The target is a DUF3630 domain-containing protein from Veronia, possibly a single domain of it, and the binder is an antibody Fv.

Target sequence: MRIYLLAELTLLPYNPDSGRLILTTSALDFDSAESIATSFFDLIGATVKDSQQDADLLSWLLDFEGCPLMARAEHYSASLWLETMGDSGQEELLFLSQWLPSQMGIKIACF

Starting design: VH: EVQLVESGGGLIQPGGSLRLSCAASGFTFSSVWMSWVRQAPGKGLEWVSVISNGGNTNYADSVKGRFTISRDNSKNTLYLQMSSLRAEDTAVYYCARYILKKFSYWGQGTMVTVSS VL: DIQMTQSPFTLSASVGDRVTITCRASQSIGILLNWYQQKPGKAPKLLIYAASLLESGVPSRFSGSESGTDFTLTISSLQPEDFATYYCQQGFIFPLTFGQGTKVEIK

This is the structural model for those sequences.
Amino acid sequence: MRIYLLAELTLLPYNPDSGRLILTTSALDFDSAESIATSFFDLIGATVKDSQQDADLLSWLLDFEGCPLMARAEHYSASLWLETMGDSGQEELLFLSQWLPSQMGIKIACF
Amino acid sequence: EVQLVESGGGLIQPGGSLRLSCAASGFTFSSVWMSWVRQAPGKGLEWVSVISNGGNTNYADSVKGRFTISRDNSKNTLYLQMSSLRAEDTAVYYCARYILKKFSYWGQGTMVTVSS
Amino acid sequence: DIQMTQSPFTLSASVGDRVTITCRASQSIGILLNWYQQKPGKAPKLLIYAASLLESGVPSRFSGSESGTDFTLTISSLQPEDFATYYCQQGFIFPLTFGQGTKVEIK
């Protein structure tokens, strides 16, 4: 089954030490952030366990193949990102950083 | 620590049926995909079947219609119901955890021998 | 279905040698290529996933690379414990398929 993103996302270079995998899109605004984010969660096969909005920051607690990850979106920076939680998620983000470039609707940022 | 322990192998006649079990521990079983992979004596690895965390299944053509993969998340157990067994089904059957599109952990296997 | 063609079938090498095993996919699989090591009487052990990522606990002498549909496992300096059969496997599309294996023997 193919999952389609609602907007083209640009993947920034991933630094494993940062614990953050960052995507950007000019299509992300106050009205579109949730739908863009949930389409991305469907692409990677993550399940949303909880969500919260705090001012301009949307947050989701994800279950990604048994690994808890935090996702966040912020319209000011037009960003959607995944974060590690505690000591877990490093392998998962590293894998996603290698796999996402091959997915339709994912571009790689130039340096 | 991740553990996968297969059981239910044995000697069976052609046309017979057998159910394999795989007891899992050390991870959130209900969140991951699980698979069976087999290896005939002296031969290579052959993927048999996979079941998603949501219960969706896929099968190799060689076993489609004869084998059924299932899971019981309340017991952390993966199953393979085999029927209409043939001599070419003779193999060690491995239970494997399938995450990040890789077989990340394998059990020790259980031997199935199909012989007259 | 995607066929995975491994070469060589058997490889004889000495301790300390650089060993290279290749695997070709019959069509594009992106980077979804895994390498496993199997010793006699044991279950396979994952070495490399996503073509080039090293599994935790695997020695750094193992590495993987790709060019198009050609994938390579390299052991930079063969050790006595590396005598085993190596399998590639594509994780791109069902049915999941393995190469036929490469047996690495000491010479």

Residues are numbered sequentially along each chain, not by an antibody numbering scheme. All structures and binding outcomes here are computed predictions, and none comes from an experiment.

The starting design sits against a target helix carrying Glu91, Glu92, Leu94, Phe95, Gln98 and Trp99, and against the nearby stretch from Asp63 to Glu65. In CDR-H3, VH Leu100 lies among target Phe64, Glu91, Glu92 and Phe95, with a backbone hydrogen bond to Glu65. VH Lys101 rests against target Phe95 and Trp99, and VH Lys102 forms a salt bridge with Glu91. In CDR-H1, VH Ser31 hydrogen-bonds to target Asp63, and VH Val32 meets Glu65.

VL Ile31, Leu32, Tyr49, Ala50 and Leu53 cover more of the helix. VL Tyr49 also hydrogen-bonds to target Glu91, whose negative charge lies close to that of VL Glu55. This design is the first parent sequence, the running best from which each variant is made and against which it is compared.

## Variant 1: VH Leu100Pro

With VH Leu100Pro, predicted affinity falls sharply. Leucine supplies both nonpolar contact with target Phe64 and Phe95 and a backbone hydrogen bond to Glu65, whereas the variant has no reliable placement on the target. Proline has less reach, lacks an amide hydrogen and constrains the loop, so either interaction could suffer.

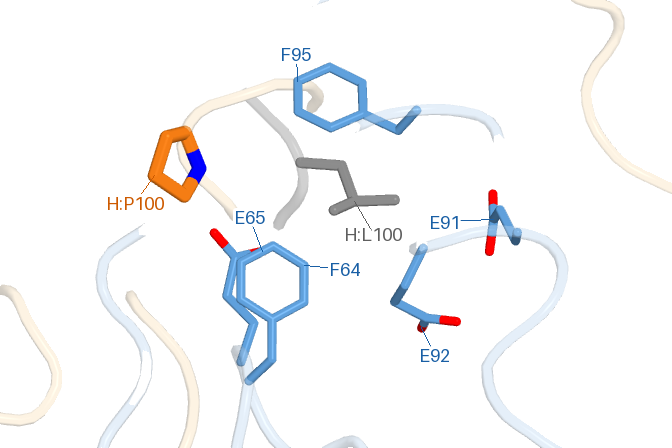
VH Leu100Pro laid onto the parent's pose, with the old side chain gray, the new one orange, and target Phe64, Glu65, Glu91, Glu92 and Phe95 blue. Here and below, any dashes link polar atoms that lie close in one sampled model; only those that persist from model to model count as bonds in the text.

## Variant 2: VH Leu100Tyr and VH Lys102Ser

VH Leu100Tyr and VH Lys102Ser together send computed binding far down. No dependable pose emerges. Tyrosine may be too bulky for leucine's place between the target phenylalanines, and serine cannot make lysine's salt bridge to Glu91, but this variant does not separate the two effects.

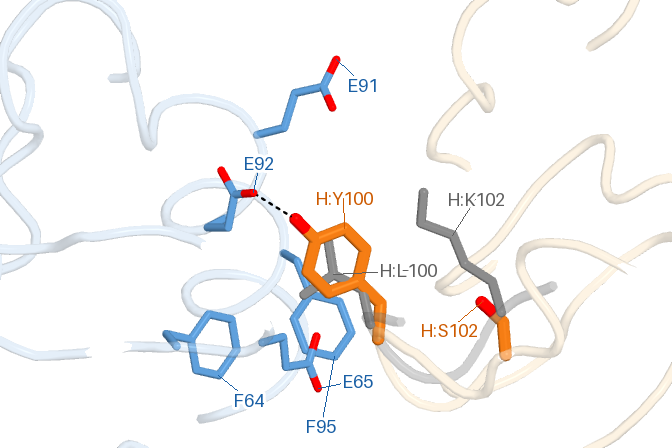
VH Leu100Tyr and VH Lys102Ser with target Phe64, Glu65, Glu91, Glu92 and Phe95.

## Variant 3: VH Ile99Val and VH Leu100Phe

Predicted binding is greatly reduced by VH Ile99Val with VH Leu100Phe. The first shortens a side chain that only grazes target Glu65, and the second puts a rigid ring at the center of the interface. The ring is the more obvious suspect, though the mutations come together and the resulting pose is uncertain.

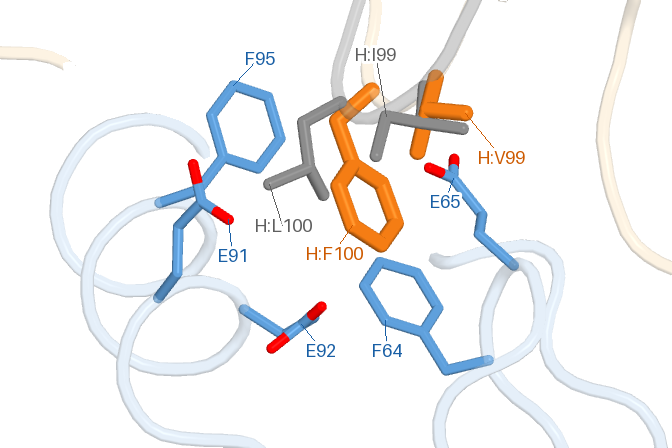
VH Ile99Val and VH Leu100Phe laid onto the parent's pose, with target Phe64, Glu65, Glu91, Glu92 and Phe95.

## Variant 4: VH Leu100Val

VH Leu100Val brings a large fall in predicted affinity. The complex can no longer be modelled with confidence. Valine is nonpolar but shorter and branched nearer the backbone, so it may not reach target Phe64 and Phe95 as leucine does. Hydrophobicity alone seems insufficient here.

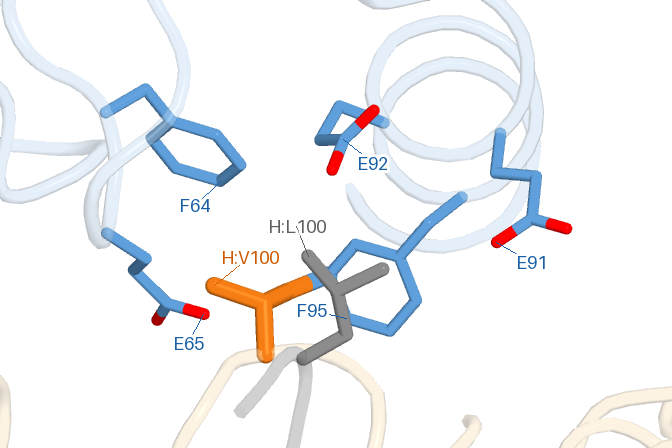
VH Leu100Val with target Phe64, Glu65, Glu91, Glu92 and Phe95.

## Variant 5: VH Ser31Asn and VL Leu32Asn

Combining VH Ser31Asn with VL Leu32Asn makes computed binding go down steeply. In the parent, the serine hydrogen-bonds to target Asp63 and the leucine lies against Phe95 and Trp99; the variant has no trustworthy pose. A polar amide is probably a poor partner for those rings, but altered geometry at Asp63 could also contribute.

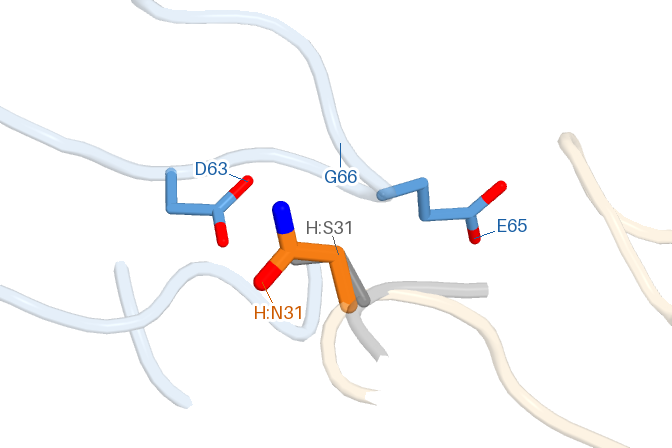
VH Ser31Asn with target Asp63, Glu65 and Gly66.

## Variant 6: VH Ile99Gly

For VH Ile99Gly, predicted binding is strongly reduced. Isoleucine's faint contact with target Glu65 hardly explains why the variant finds no clear pose. One possibility is that glycine loosens CDR-H3 right beside VH Leu100.

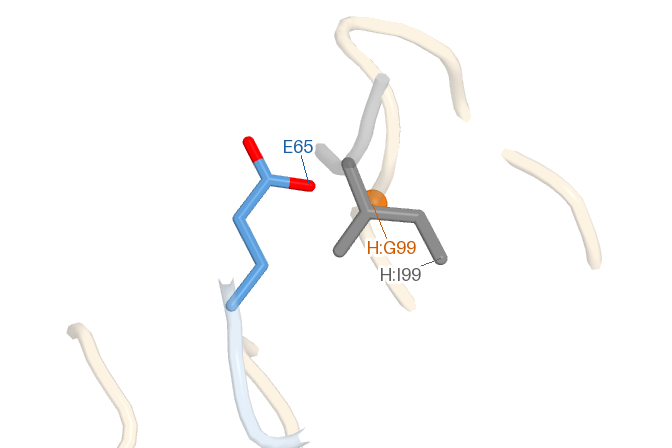
VH Ile99Gly with target Glu65.

## Variant 7: VH Asn53Asp and VH Ile99Lys

Predicted affinity rises with VH Asn53Asp and VH Ile99Lys. VH position 53, in CDR-H2, makes no lasting target contact before or after. Where isoleucine merely brushed target Glu65, lysine lies along it and forms a salt bridge with Glu92, while VL Ala50 loses contact with Phe95. A long, positive side chain plausibly suits this acidic patch, although its effect is not isolated. Both mutations enter the parent sequence.

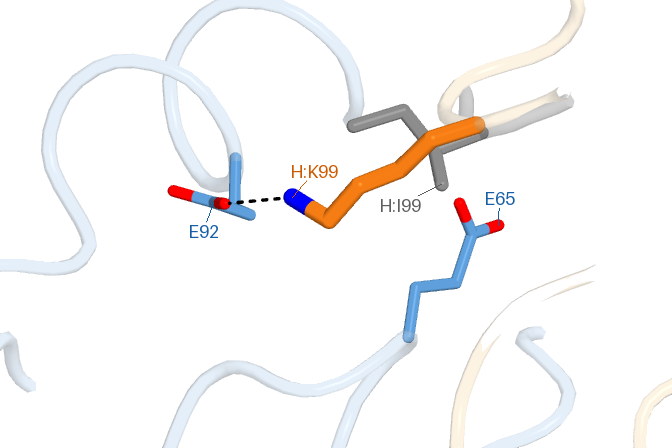
VH Ile99Lys with target Glu65 and Glu92.

## Variant 8: VL Leu53Tyr

On the new parent, VL Leu53Tyr lowers computed binding by a wide margin. The CDR-L2 leucine sits against target Leu94 and Gln98, and with tyrosine the binder's position becomes uncertain. The longer, rigid side chain may not fit against this part of the helix.

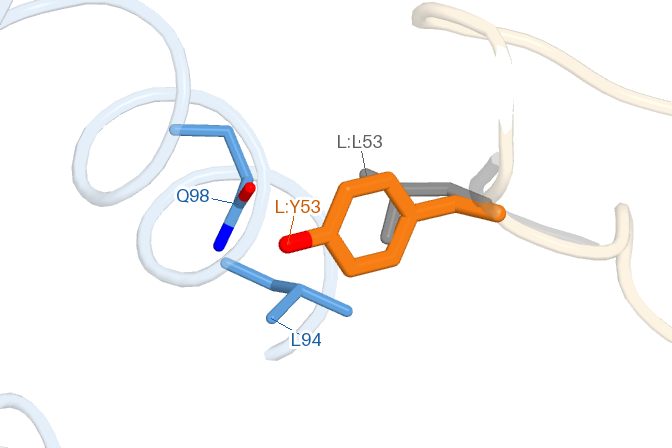
VL Leu53Tyr laid onto the parent's pose, with target Leu94 and Gln98.

## Variant 9: VH Leu100Phe

With VH Leu100Phe on its own, predicted affinity falls a long way. No convincing pose replaces leucine's arrangement around target Phe64, Glu65 and Phe95. In this parent the ring alone is enough to do the damage, which suggests that shape matters more than offering the target an aromatic partner.

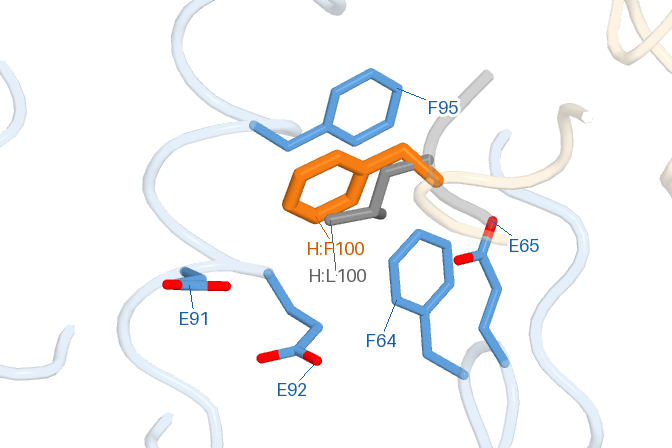
VH Leu100Phe with target Phe64, Glu65, Glu91, Glu92 and Phe95.

## Variant 10: VH Lys101Tyr

VH Lys101Tyr leaves predicted binding much reduced. Lysine lies against target Phe95 and Trp99, while the tyrosine variant cannot be placed reliably. Lysine's flexible carbon chain can follow aromatic faces, and its charge can interact favorably with them. Tyrosine may be unable to reproduce that fit.

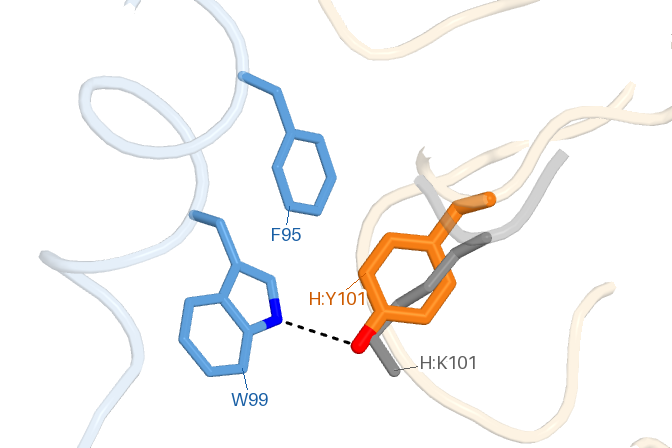
VH Lys101Tyr with target Phe95 and Trp99.

## Variant 11: VL Tyr49Asn

Computed binding goes down with the framework mutation VL Tyr49Asn. Tyrosine rests on target Phe95, whereas asparagine only skims Glu91, and the pose shifts. VL Leu53 leaves target Leu94 and Gln98, and VH Lys99 loses its close fit to Glu65.

VH Trp33 now meets target Glu65 and VL Leu32 reaches Gln98, but VH Asp53 comes near the like charge of Asp63. The tyrosine ring appears to help seat the binder on the helix.

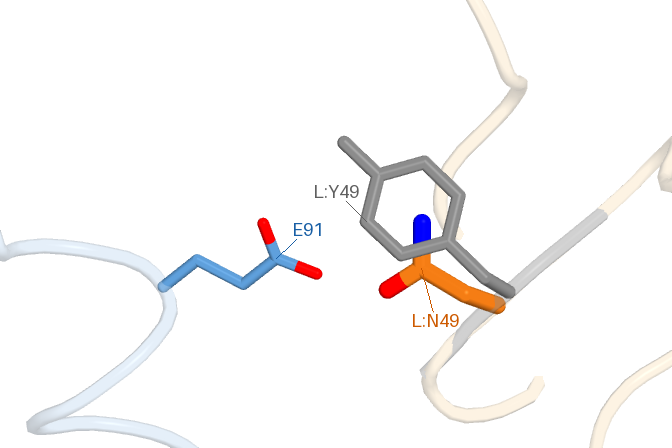
VL Tyr49Asn with target Glu91, the parent laid onto the new pose.

## Variant 12: VH Leu100His

Predicted affinity falls heavily with VH Leu100His. Once more, the pose is left unresolved. Histidine brings a flat, polar ring to leucine's place beside target Phe64 and Phe95, and its result fits a site selective for leucine's size and shape.

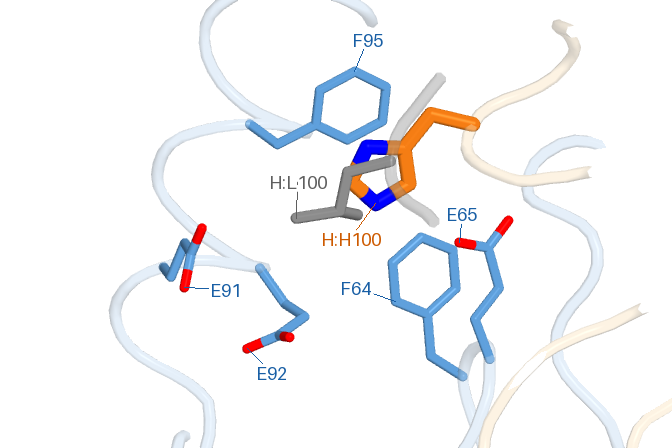
VH Leu100His with target Phe64, Glu65, Glu91, Glu92 and Phe95.

## Variant 13: VH Gly54Arg and VL Phe92Asn

With VH Gly54Arg and VL Phe92Asn, predicted binding is improved. Neither position, in CDR-H2 and CDR-L3 respectively, touches the target consistently before or after, though VL Ala50 regains contact with target Phe95. Added positive charge near an acidic target or a subtle loop adjustment might help, but the contacts do not establish a cause. Both mutations are carried forward.

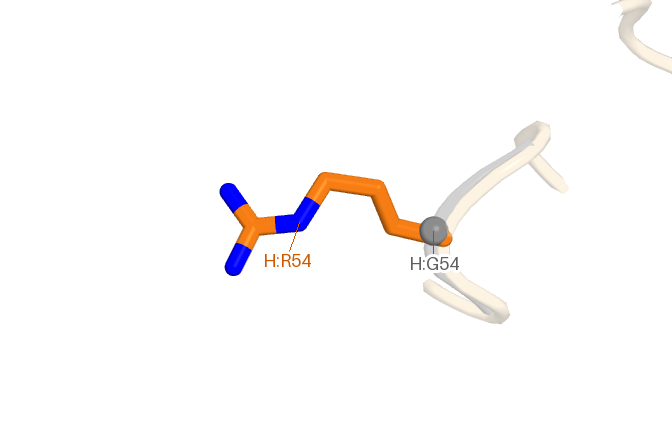
VH Gly54Arg, with no target residue close enough to be drawn.

## Variant 14: VH Val32Ile

Predicted binding is essentially unchanged by VH Val32Ile. In this parent valine lightly touches target Glu65, and isoleucine makes similarly faint contact with Glu65 and Gly66. VL Tyr49 loses its contact with target Glu91. The extra carbon seems tolerated without adding useful packing, and the parent keeps valine.

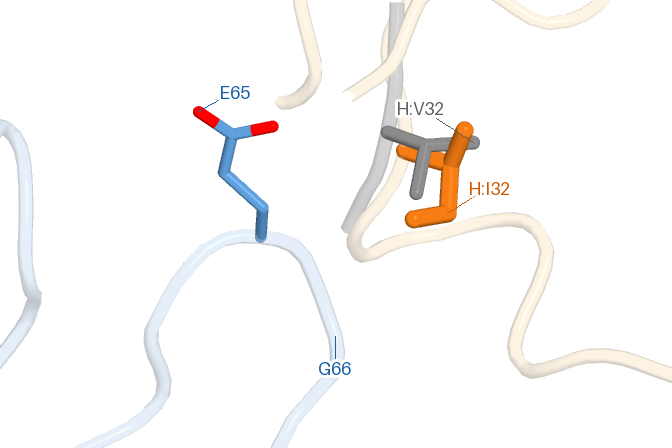
VH Val32Ile with target Glu65 and Gly66.

## Variant 15: VH Lys102Ala

VH Lys102Ala makes computed binding go up. The salt bridge to target Glu91 disappears, and alanine has no persistent target contact. VH Val32 settles more closely against target Glu65, while VH Leu100 loses contact with Glu92.

The contacts do not fully explain the gain. An exposed salt bridge may barely repay the cost of desolvating and ordering a lysine, and alanine may let the loop settle differently. This also points to tyrosine as the likelier problem in variant 2, though serine was never tested alone. The mutation is kept.

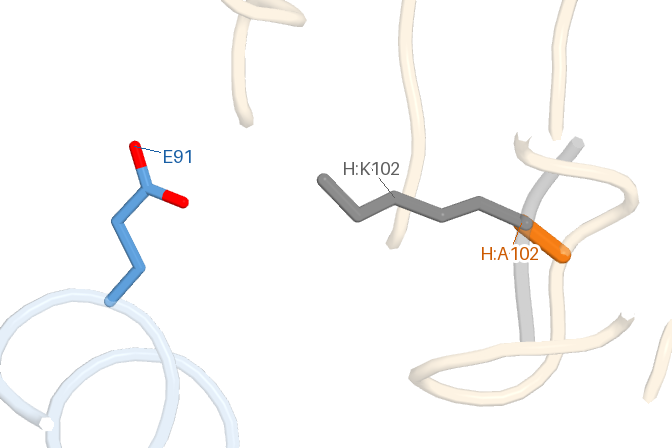
VH Lys102Ala with target Glu91.

## The final design

Variant 15 is the best overall, with a confidently modelled interface and predicted binding far better than at the start. It carries VH Asn53Asp, Gly54Arg, Ile99Lys and Lys102Ala, together with VL Phe92Asn.

Final design: VH: EVQLVESGGGLIQPGGSLRLSCAASGFTFSSVWMSWVRQAPGKGLEWVSVISDRGNTNYADSVKGRFTISRDNSKNTLYLQMSSLRAEDTAVYYCARYKLKAFSYWGQGTMVTVSS VL: DIQMTQSPFTLSASVGDRVTITCRASQSIGILLNWYQQKPGKAPKLLIYAASLLESGVPSRFSGSESGTDFTLTISSLQPEDFATYYCQQGNIFPLTFGQGTKVEIK

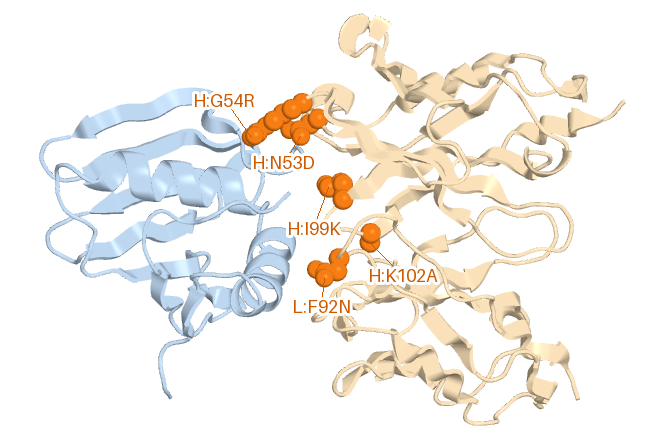
The whole final complex, with the target pale blue, the binder pale orange, and side chains that differ from the start as orange spheres.

## What the target wants

The predictions favor a binder that surrounds target Phe95 and holds the Asp63 to Glu65 stretch. Leucine is preferred at VH 100, where it touches Phe64 and Phe95 and hydrogen-bonds through its backbone to Glu65. Lysine suits VH 101, against Phe95 and Trp99. It also appears to suit VH 99, where in the final model it lies along Glu65 and hydrogen-bonds to that residue's backbone, with the earlier Glu92 salt bridge no longer evident.

Along the helix, the favored design keeps the ring of VL Tyr49 and the small VL Ala50 at Phe95. Aliphatic side chains complete the surface: VL Leu32 at Phe95 and Trp99, VL Leu53 at Leu94, and VL Ile31 at Gln98. VH Ser31 offers a hydroxyl to target Asp63, and VH 32 accepts valine or isoleucine beside Glu65.

The predictions argue against rings, proline or valine at VH 100, glycine at VH 99, tyrosine at VH 101 or VL 53, and asparagine at VL 49. They also caution against pairing every target acid with a positive charge, since alanine at VH 102 does better than a lysine bridged to Glu91.